The target was a sulfotransferase family protein from Rhodobacterales. Its binding site was a stretch of helix and loop where positively charged arginines lay beside exposed aromatic rings.

The target sequence was: MVRIVAHIGFHKTGTTSLQNFLARNHKELAEVFDYYGAGDFNGAGRLSHIYAQRPFPWRLHRFRHAFRQTLALMPDPVSGNIVISRENFSGVMPGHLDWRGQPVTSYKRAAKPLGRVVVSELRRRFGPDARVEILHTLRDQDRWLASVHGHLLRSIQLTQDLDAFRARFAHMPSLVEQAHSVARRAKADRSHIVLMEDYTSRTEGPAAAILDLFEIAPSLRQRLRPVPRANAGQSADLRAEFLHLNRAGLSHSALKAAKEALLRAEK

The starting binder was a 117-residue nanobody: EVQLVESGGGLVQPGRSLTLSCAASGFTFSKYNMGWYRQAPGKQRELVAAINKKETFYADSVKGRFTISRDNAKNSIYLQMNSLRPEDTALYYCAADSDDNPDYIYWGQGTQVTVSS

Predicted starting complex, target first:
Amino acid sequence: MVRIVAHIGFHKTGTTSLQNFLARNHKELAEVFDYYGAGDFNGAGRLSHIYAQRPFPWRLHRFRHAFRQTLALMPDPVSGNIVISRENFSGVMPGHLDWRGQPVTSYKRAAKPLGRVVVSELRRRFGPDARVEILHTLRDQDRWLASVHGHLLRSIQLTQDLDAFRARFAHMPSLVEQAHSVARRAKADRSHIVLMEDYTSRTEGPAAAILDLFEIAPSLRQRLRPVPRANAGQSADLRAEFLHLNRAGLSHSALKAAKEALLRAEK
Amino acid sequence: EVQLVESGGGLVQPGRSLTLSCAASGFTFSKYNMGWYRQAPGKQRELVAAINKKETFYADSVKGRFTISRDNAKNSIYLQMNSLRPEDTALYYCAADSDDNPDYIYWGQGTQVTVSS
């Protein structure tokens, strides 16, 4: 019997640090679980992102196919355990534009069908007796919205400041409610929902949310190498410059070039 | 530069038909997803029909009455609108997007369709 823990969301909850830790320690952790991260799911992750913005039936079928192809390349786990971490399997963070030219207002519309596909394809690959568990990592919703706003200032032409952005999403369901809704639709064997603020003192950082789901010998824990904390986030000055650029009336290509130049200058 | 030019709009009586056309240039047409959107006064723009290489999608309000098609040789898409109703009155836009840049939609200027007795 294979046990799979699929960490499928949400964005802006320390996922880079979590994934860096697991990737760095993947050989040591192999006695406990096989790890597959964002790099292993580049194709499926891109297709799940596109599906969230264009939720047509053929888009979901393409995601299913790409995910299935990746699973076919995985060996059966010697330890009996698999960990997957790919937050794009929740789709896109709210604020990206959908097929109507309107901002996506929650994860739920896309994340529910995506989660169902993830769970069903894992059982198809590893057998009907496979135990498939979902993990969602969450943050305080106000802090999370601020992080999403900062990200979207860089990645799309967002012209709203933080106060306007928060007001636009005032009616969005809580991240806890969204995680419950996704887990129910996915029909996973177990659902784990963790608040990342509870893990701030952990040496393993956000990856502790995964590690705590397994029996790990103290001697193994002592051998795991920590990673630097990924990102203090963008500076307030950088966010203000992105907002200014987004409001400047630039062509799409000129805007992308200006933002790339600004990011290079910050290094 | 990407250009989308709609034509074929006009004033028609309820129950009649119209065909809208959209001529596209400035991109590799066969690789783009195309669609027809409409916006009535005081309302948000909404998708009417979408087409990729060969699959189609229709809003529930137009299913069975409207047909989208594309002709890659002419870099054009069409919307056949049958059994028109007063609630179909709107400015109709051609739109294009690609999987390489899904947050950006190219828009035409629109063509007016008015369904009135």

Every structure and outcome described here was predicted, and none came from a binding experiment. Residues are numbered sequentially along each chain, not by an antibody convention.

In the starting model, the nanobody's framework residues Tyr37 and Leu47, together with CDR2, its second binding loop, covered the target's Phe56, Trp58 and Trp99. The acidic CDR3 loop faced the target's Arg46, Arg54 and Arg59. Each trial was made from, and compared with, the best design so far, called the reference.

Trial 1 combined D99E and Y104T in CDR3 and ranked worse. The binder's Asp99 had formed a salt bridge with target Arg59, touched Ile50 and hydrogen-bonded through its backbone to Arg46, while Tyr104 had rested on target His252. The variant could not be placed reliably, so neither the longer acid nor the missing ring could be singled out.

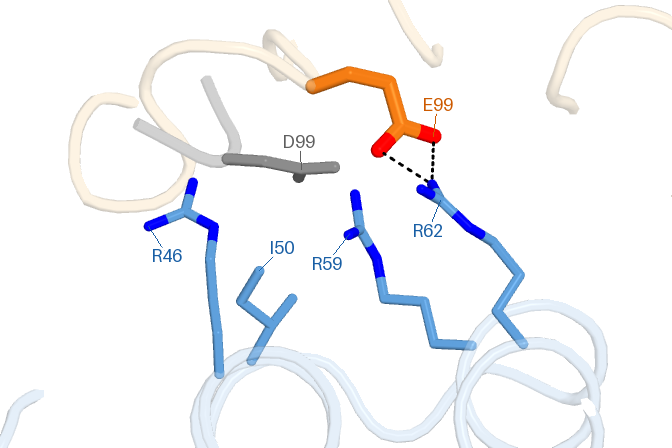
D99E is shown with the old side chain in gray, the new one in orange, and target Arg46, Ile50, Arg59 and Arg62 in blue. In every panel, a dashed line is a polar contact in that particular model; a bond that most other predictions lack is treated as absent in the text.

Trial 2, D103K in CDR3, also ranked worse. Asp103 had hydrogen-bonded to the target's Gln53, His96 and Leu97 backbone. Lysine reverses the charge, and its side chain cannot accept hydrogen bonds, a plausible cause, although the variant's position was too uncertain to confirm it.

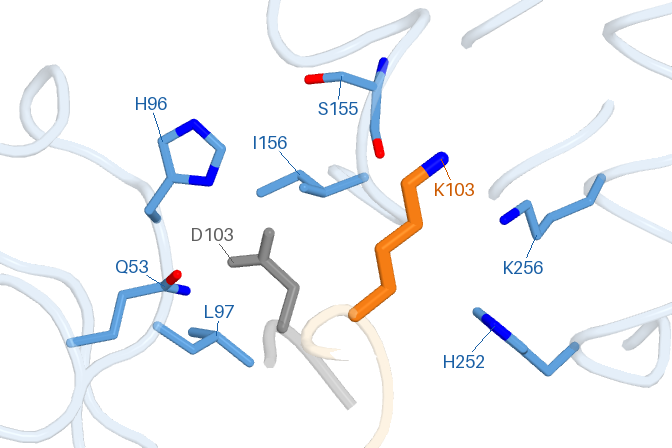
D103K is laid onto the earlier pose, near target Gln53, His96, Leu97 and Ile156.

In trial 3, the CDR1 substitution N33T ranked better. Asn33 had only grazed target Arg59, whereas Thr33 lay against Phe56 and Trp58 and hydrogen-bonded to the latter. Threonine carries both a methyl and a hydroxyl on a short branch, which probably suited an aromatic surface with a polar ring nitrogen. Elsewhere, the binder's Gln44 met target Gln102, while CDR3 gave up hydrogen bonds to His96 and His252 and packing against Ile156. This design became the reference.

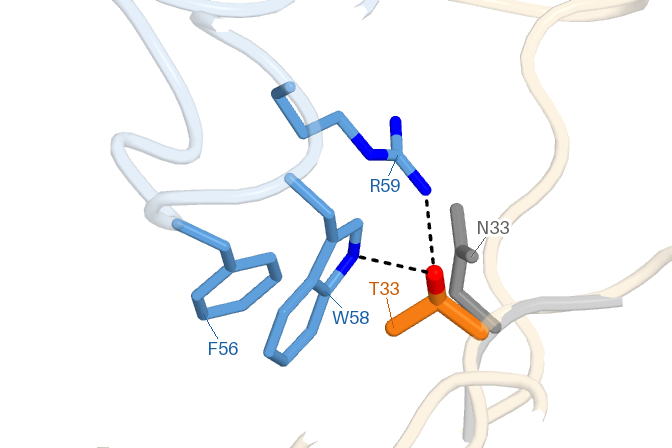
N33T is shown beside target Phe56, Trp58 and Arg59, with the old binder laid onto the new pose.

Trial 4 made T56I in CDR2, and the design ranked worse. Thr56 had made only glancing contact with target Trp58, and the variant gave no dependable complex. The contacts did not explain the result.

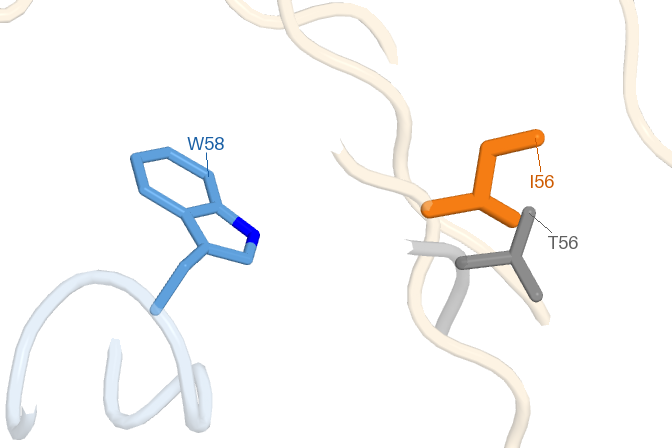
T56I is shown next to target Trp58.

With P102A in CDR3, trial 5 ranked far better. In the reference, Pro102 had touched target Ile50 and made a backbone hydrogen bond to Arg54. Ala102 kept both and added packing against Gln53. Nearby, the backbones of binder Ser98 and Asp99 gained hydrogen bonds to target Arg59 and Arg62, respectively. Proline's ring restricts the backbone, so removing it may have let the loop settle against the arginines. The reference now carried N33T and P102A.

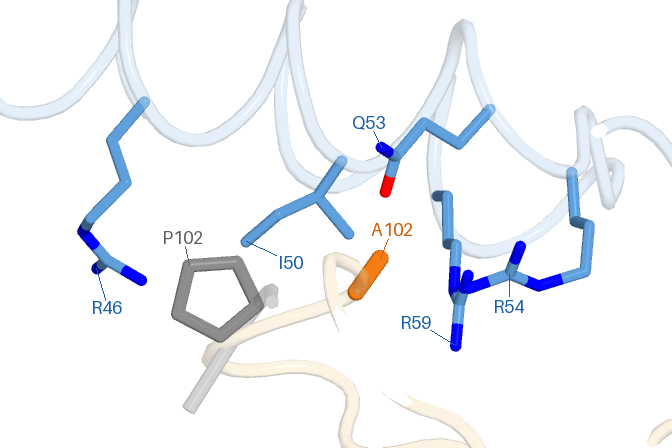
P102A appears among target Arg46, Ile50, Gln53, Arg54 and Arg59.

Trial 6 paired N101E with the reversal A102P and ranked far worse. In CDR3, Asn101 had scarcely reached target Ile50, while Glu101 gained a hydrogen bond to His252 and a salt bridge with Lys256. Binder Tyr37 and Asp99 also gained contacts. However, position 102 lost its packing against target Ile50 and Gln53, Thr33 lost its Phe56 contact and Trp58 hydrogen bond, and Ala50 left Trp58. The new interactions apparently did not repay these losses. Proline was a natural suspect after trial 5, but the glutamate was never tested alone.

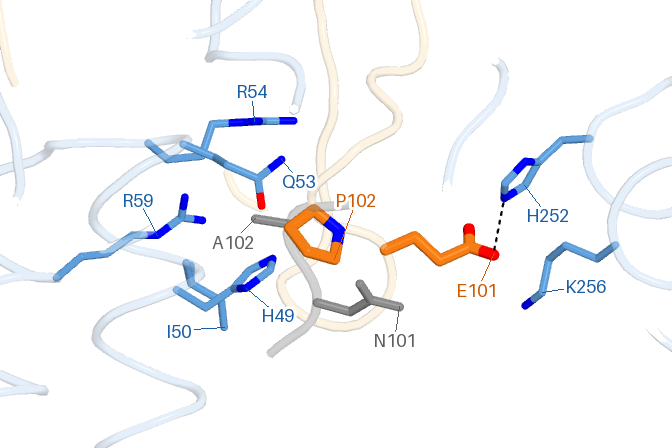
A102P and N101E are shown with target Ile50, Gln53, Arg54, His252 and Lys256.

Trial 7, the CDR3 substitution S98G, ranked far worse. Ser98 had bonded to target Arg59 through its backbone, which glycine could in principle also do. Glycine's extra flexibility may instead have unsettled the loop, though no trustworthy pose emerged to show this.

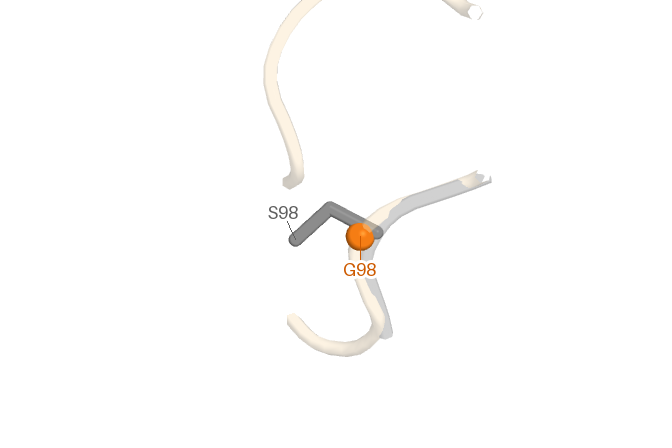
S98G is laid onto the earlier pose, with no target residue near enough to draw.

F57A in CDR2 made trial 8 rank far worse. The binder's Phe57 had nestled against the target's Phe56, Pro57, Trp58 and Trp99. The alanine variant had no convincing placement, probably because a methyl group could not replace a ring spanning so much hydrophobic surface.

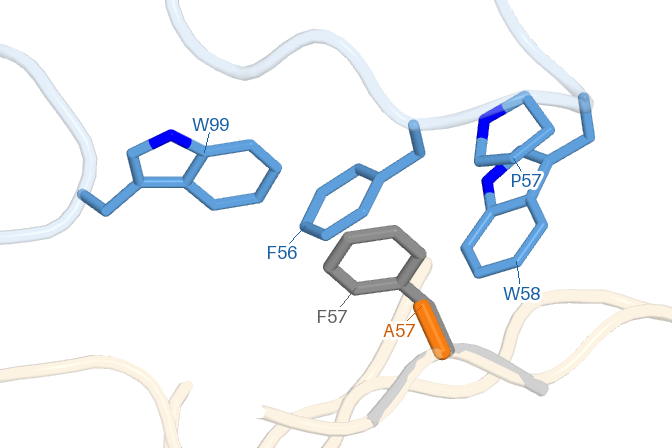
F57A is laid onto the earlier pose beside target Phe56, Pro57, Trp58 and Trp99.

Trial 9 joined T56I with D103Y and ranked far worse. Thr56 had still only brushed target Trp58, and Asp103 had retained a hydrogen bond to Gln53. A bulky tyrosine might have disrupted that polar contact, but the variant's pose was uncertain. T56I had also fared poorly alone, so the loss could not be assigned to tyrosine.

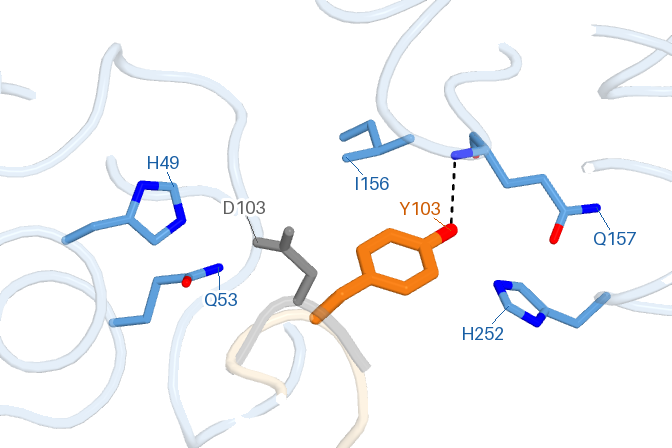
D103Y is shown near target His49, Gln53, Ile156, Gln157 and His252.

Trial 10, with N52Y in CDR2 and D99E in CDR3, ranked better. Tyr52 lay against target Trp58 as asparagine had, but offered a broader, aromatic face. Glu99 kept the salt bridge to target Arg59 and the backbone hydrogen bond to Arg62, adding packing against Arg59 and a salt bridge with Arg62. Its extra methylene plausibly let it reach both arginines. Meanwhile, binder Asp100 lost its own bridge to Arg62, and Asp97 its backbone bond to Arg59.

Both substitutions entered the reference, and neither could take sole credit. D99E had been part of a losing pair in trial 1, so its partner or the surrounding loop probably mattered.

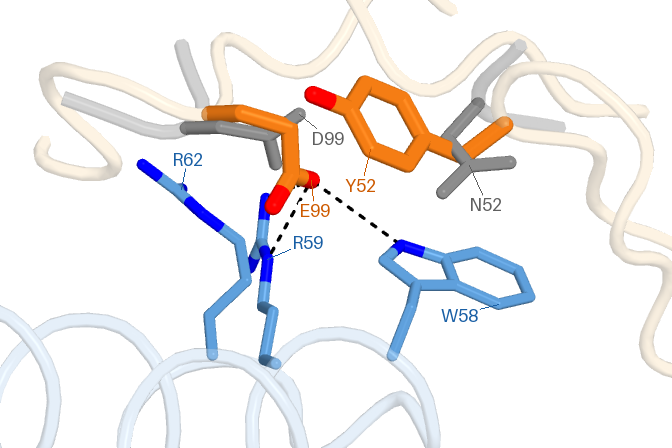
D99E and N52Y appear with target Trp58, Arg59 and Arg62.

In trial 11, D97E in CDR3 ranked worse. Glu97 preserved the aspartate's salt bridges to target Arg54 and Arg59 and its packing against Arg54, but neighboring Ser98 lost its backbone bond to Arg59. Accommodating the longer side chain may have displaced the loop, even though the charge was unchanged.

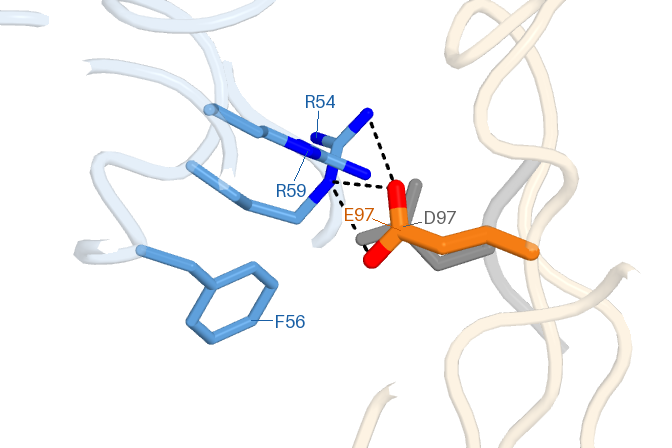
D97E is shown beside target Arg54, Phe56 and Arg59.

The CDR3 pair E99D and D100T ranked worse in trial 12. Shortened to aspartate, residue 99 kept only its salt bridge to target Arg59 and lost hold of Arg62, although binder Asp97 regained its backbone bond to Arg59. Position 100 hardly touched the target before or after. The contacts thus pointed to the shorter acid, though removing the charge at 100 could have contributed.

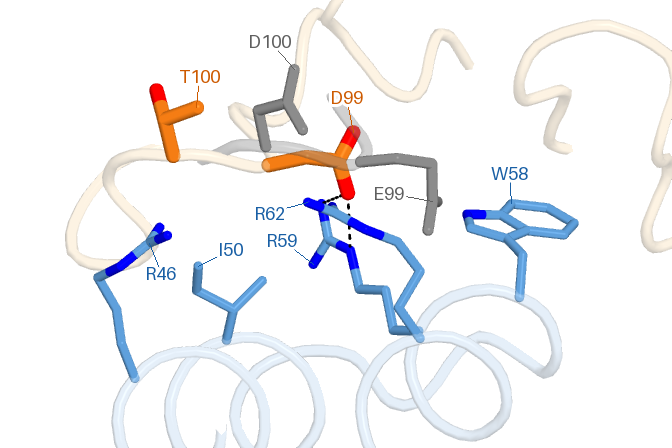
E99D and D100T are shown among target Arg46, Ile50, Trp58, Arg59 and Arg62.

Trial 13 introduced D97T and ranked far worse. Neutral Thr97 lost both salt bridges and merely skimmed target Arg59. Binder Ser98 and Ala102 also lost their backbone bonds to the arginines, and Ala102 left target Gln53. Taken with trial 11, this suggested that the charge at 97 helped hold CDR3 in place, while side-chain length refined the fit.

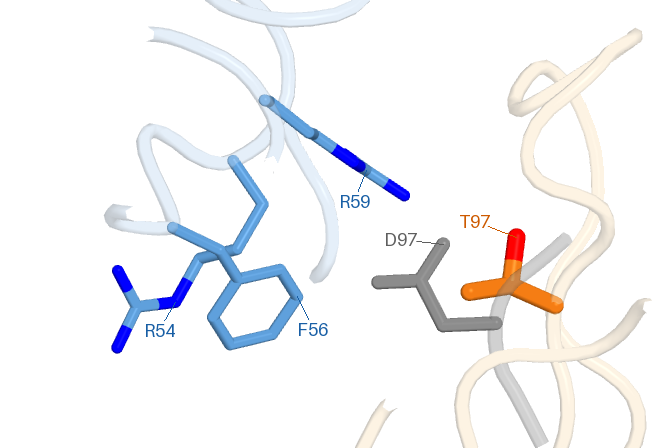
D97T appears next to target Arg54, Phe56 and Arg59.

Trial 14, combining A50V in CDR2 with E99L in CDR3, ranked far worse. Ala50 had sat against target Phe56 and Trp58, where a branched valine may have been too large. Leucine could not reproduce Glu99's salt bridges to target Arg59 and Arg62. No reliable complex was predicted, and either substitution or both could have been responsible.

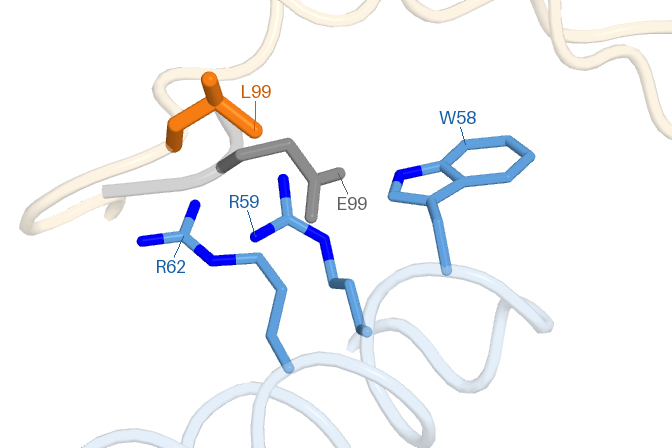
E99L is shown with target Trp58, Arg59 and Arg62.

The best design overall came from trial 10 and carried N33T, N52Y, D99E and P102A. It ranked far better than the start, and its interface was predicted with confidence.

Its sequence was: EVQLVESGGGLVQPGRSLTLSCAASGFTFSKYTMGWYRQAPGKQRELVAAIYKKETFYADSVKGRFTISRDNAKNSIYLQMNSLRPEDTALYYCAADSEDNADYIYWGQGTQVTVSS

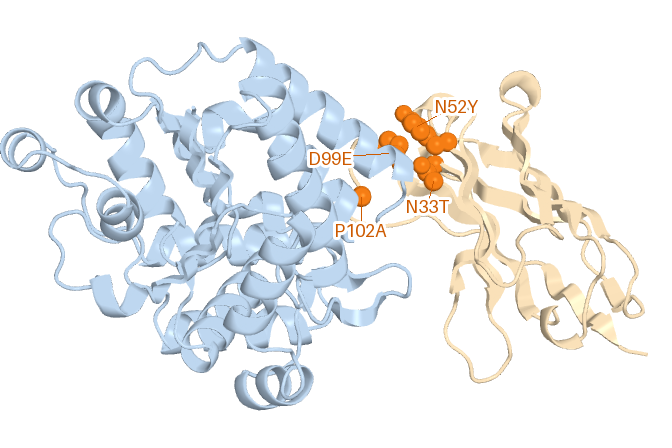
The whole final complex is shown with the target in pale blue, the binder in pale orange and the side chains that differ from the start as orange spheres.

The predictions favored a binder that matched both chemistries of this site. Against the target's Phe56, Trp58 and Trp99, they favored a large ring at binder position 57 and a compact threonine at 33, supported by Tyr37, Leu47 and Glu55. A small alanine at 50 and a tyrosine at 52 also suited this patch, though those positions were varied only in pairs.

Against the target's Arg54, Arg59 and Arg62, the predictions favored acids of particular lengths: aspartate at 97 and, less certainly, glutamate at 99. Serine at 98 and alanine at 102 supplied backbone hydrogen bonds alongside them. The choices to avoid were alanine at 57, threonine or glutamate at 97, glycine at 98, proline at 102, lysine at 103 and isoleucine at 56, as well as new outlying contacts gained at the expense of the aromatic patch.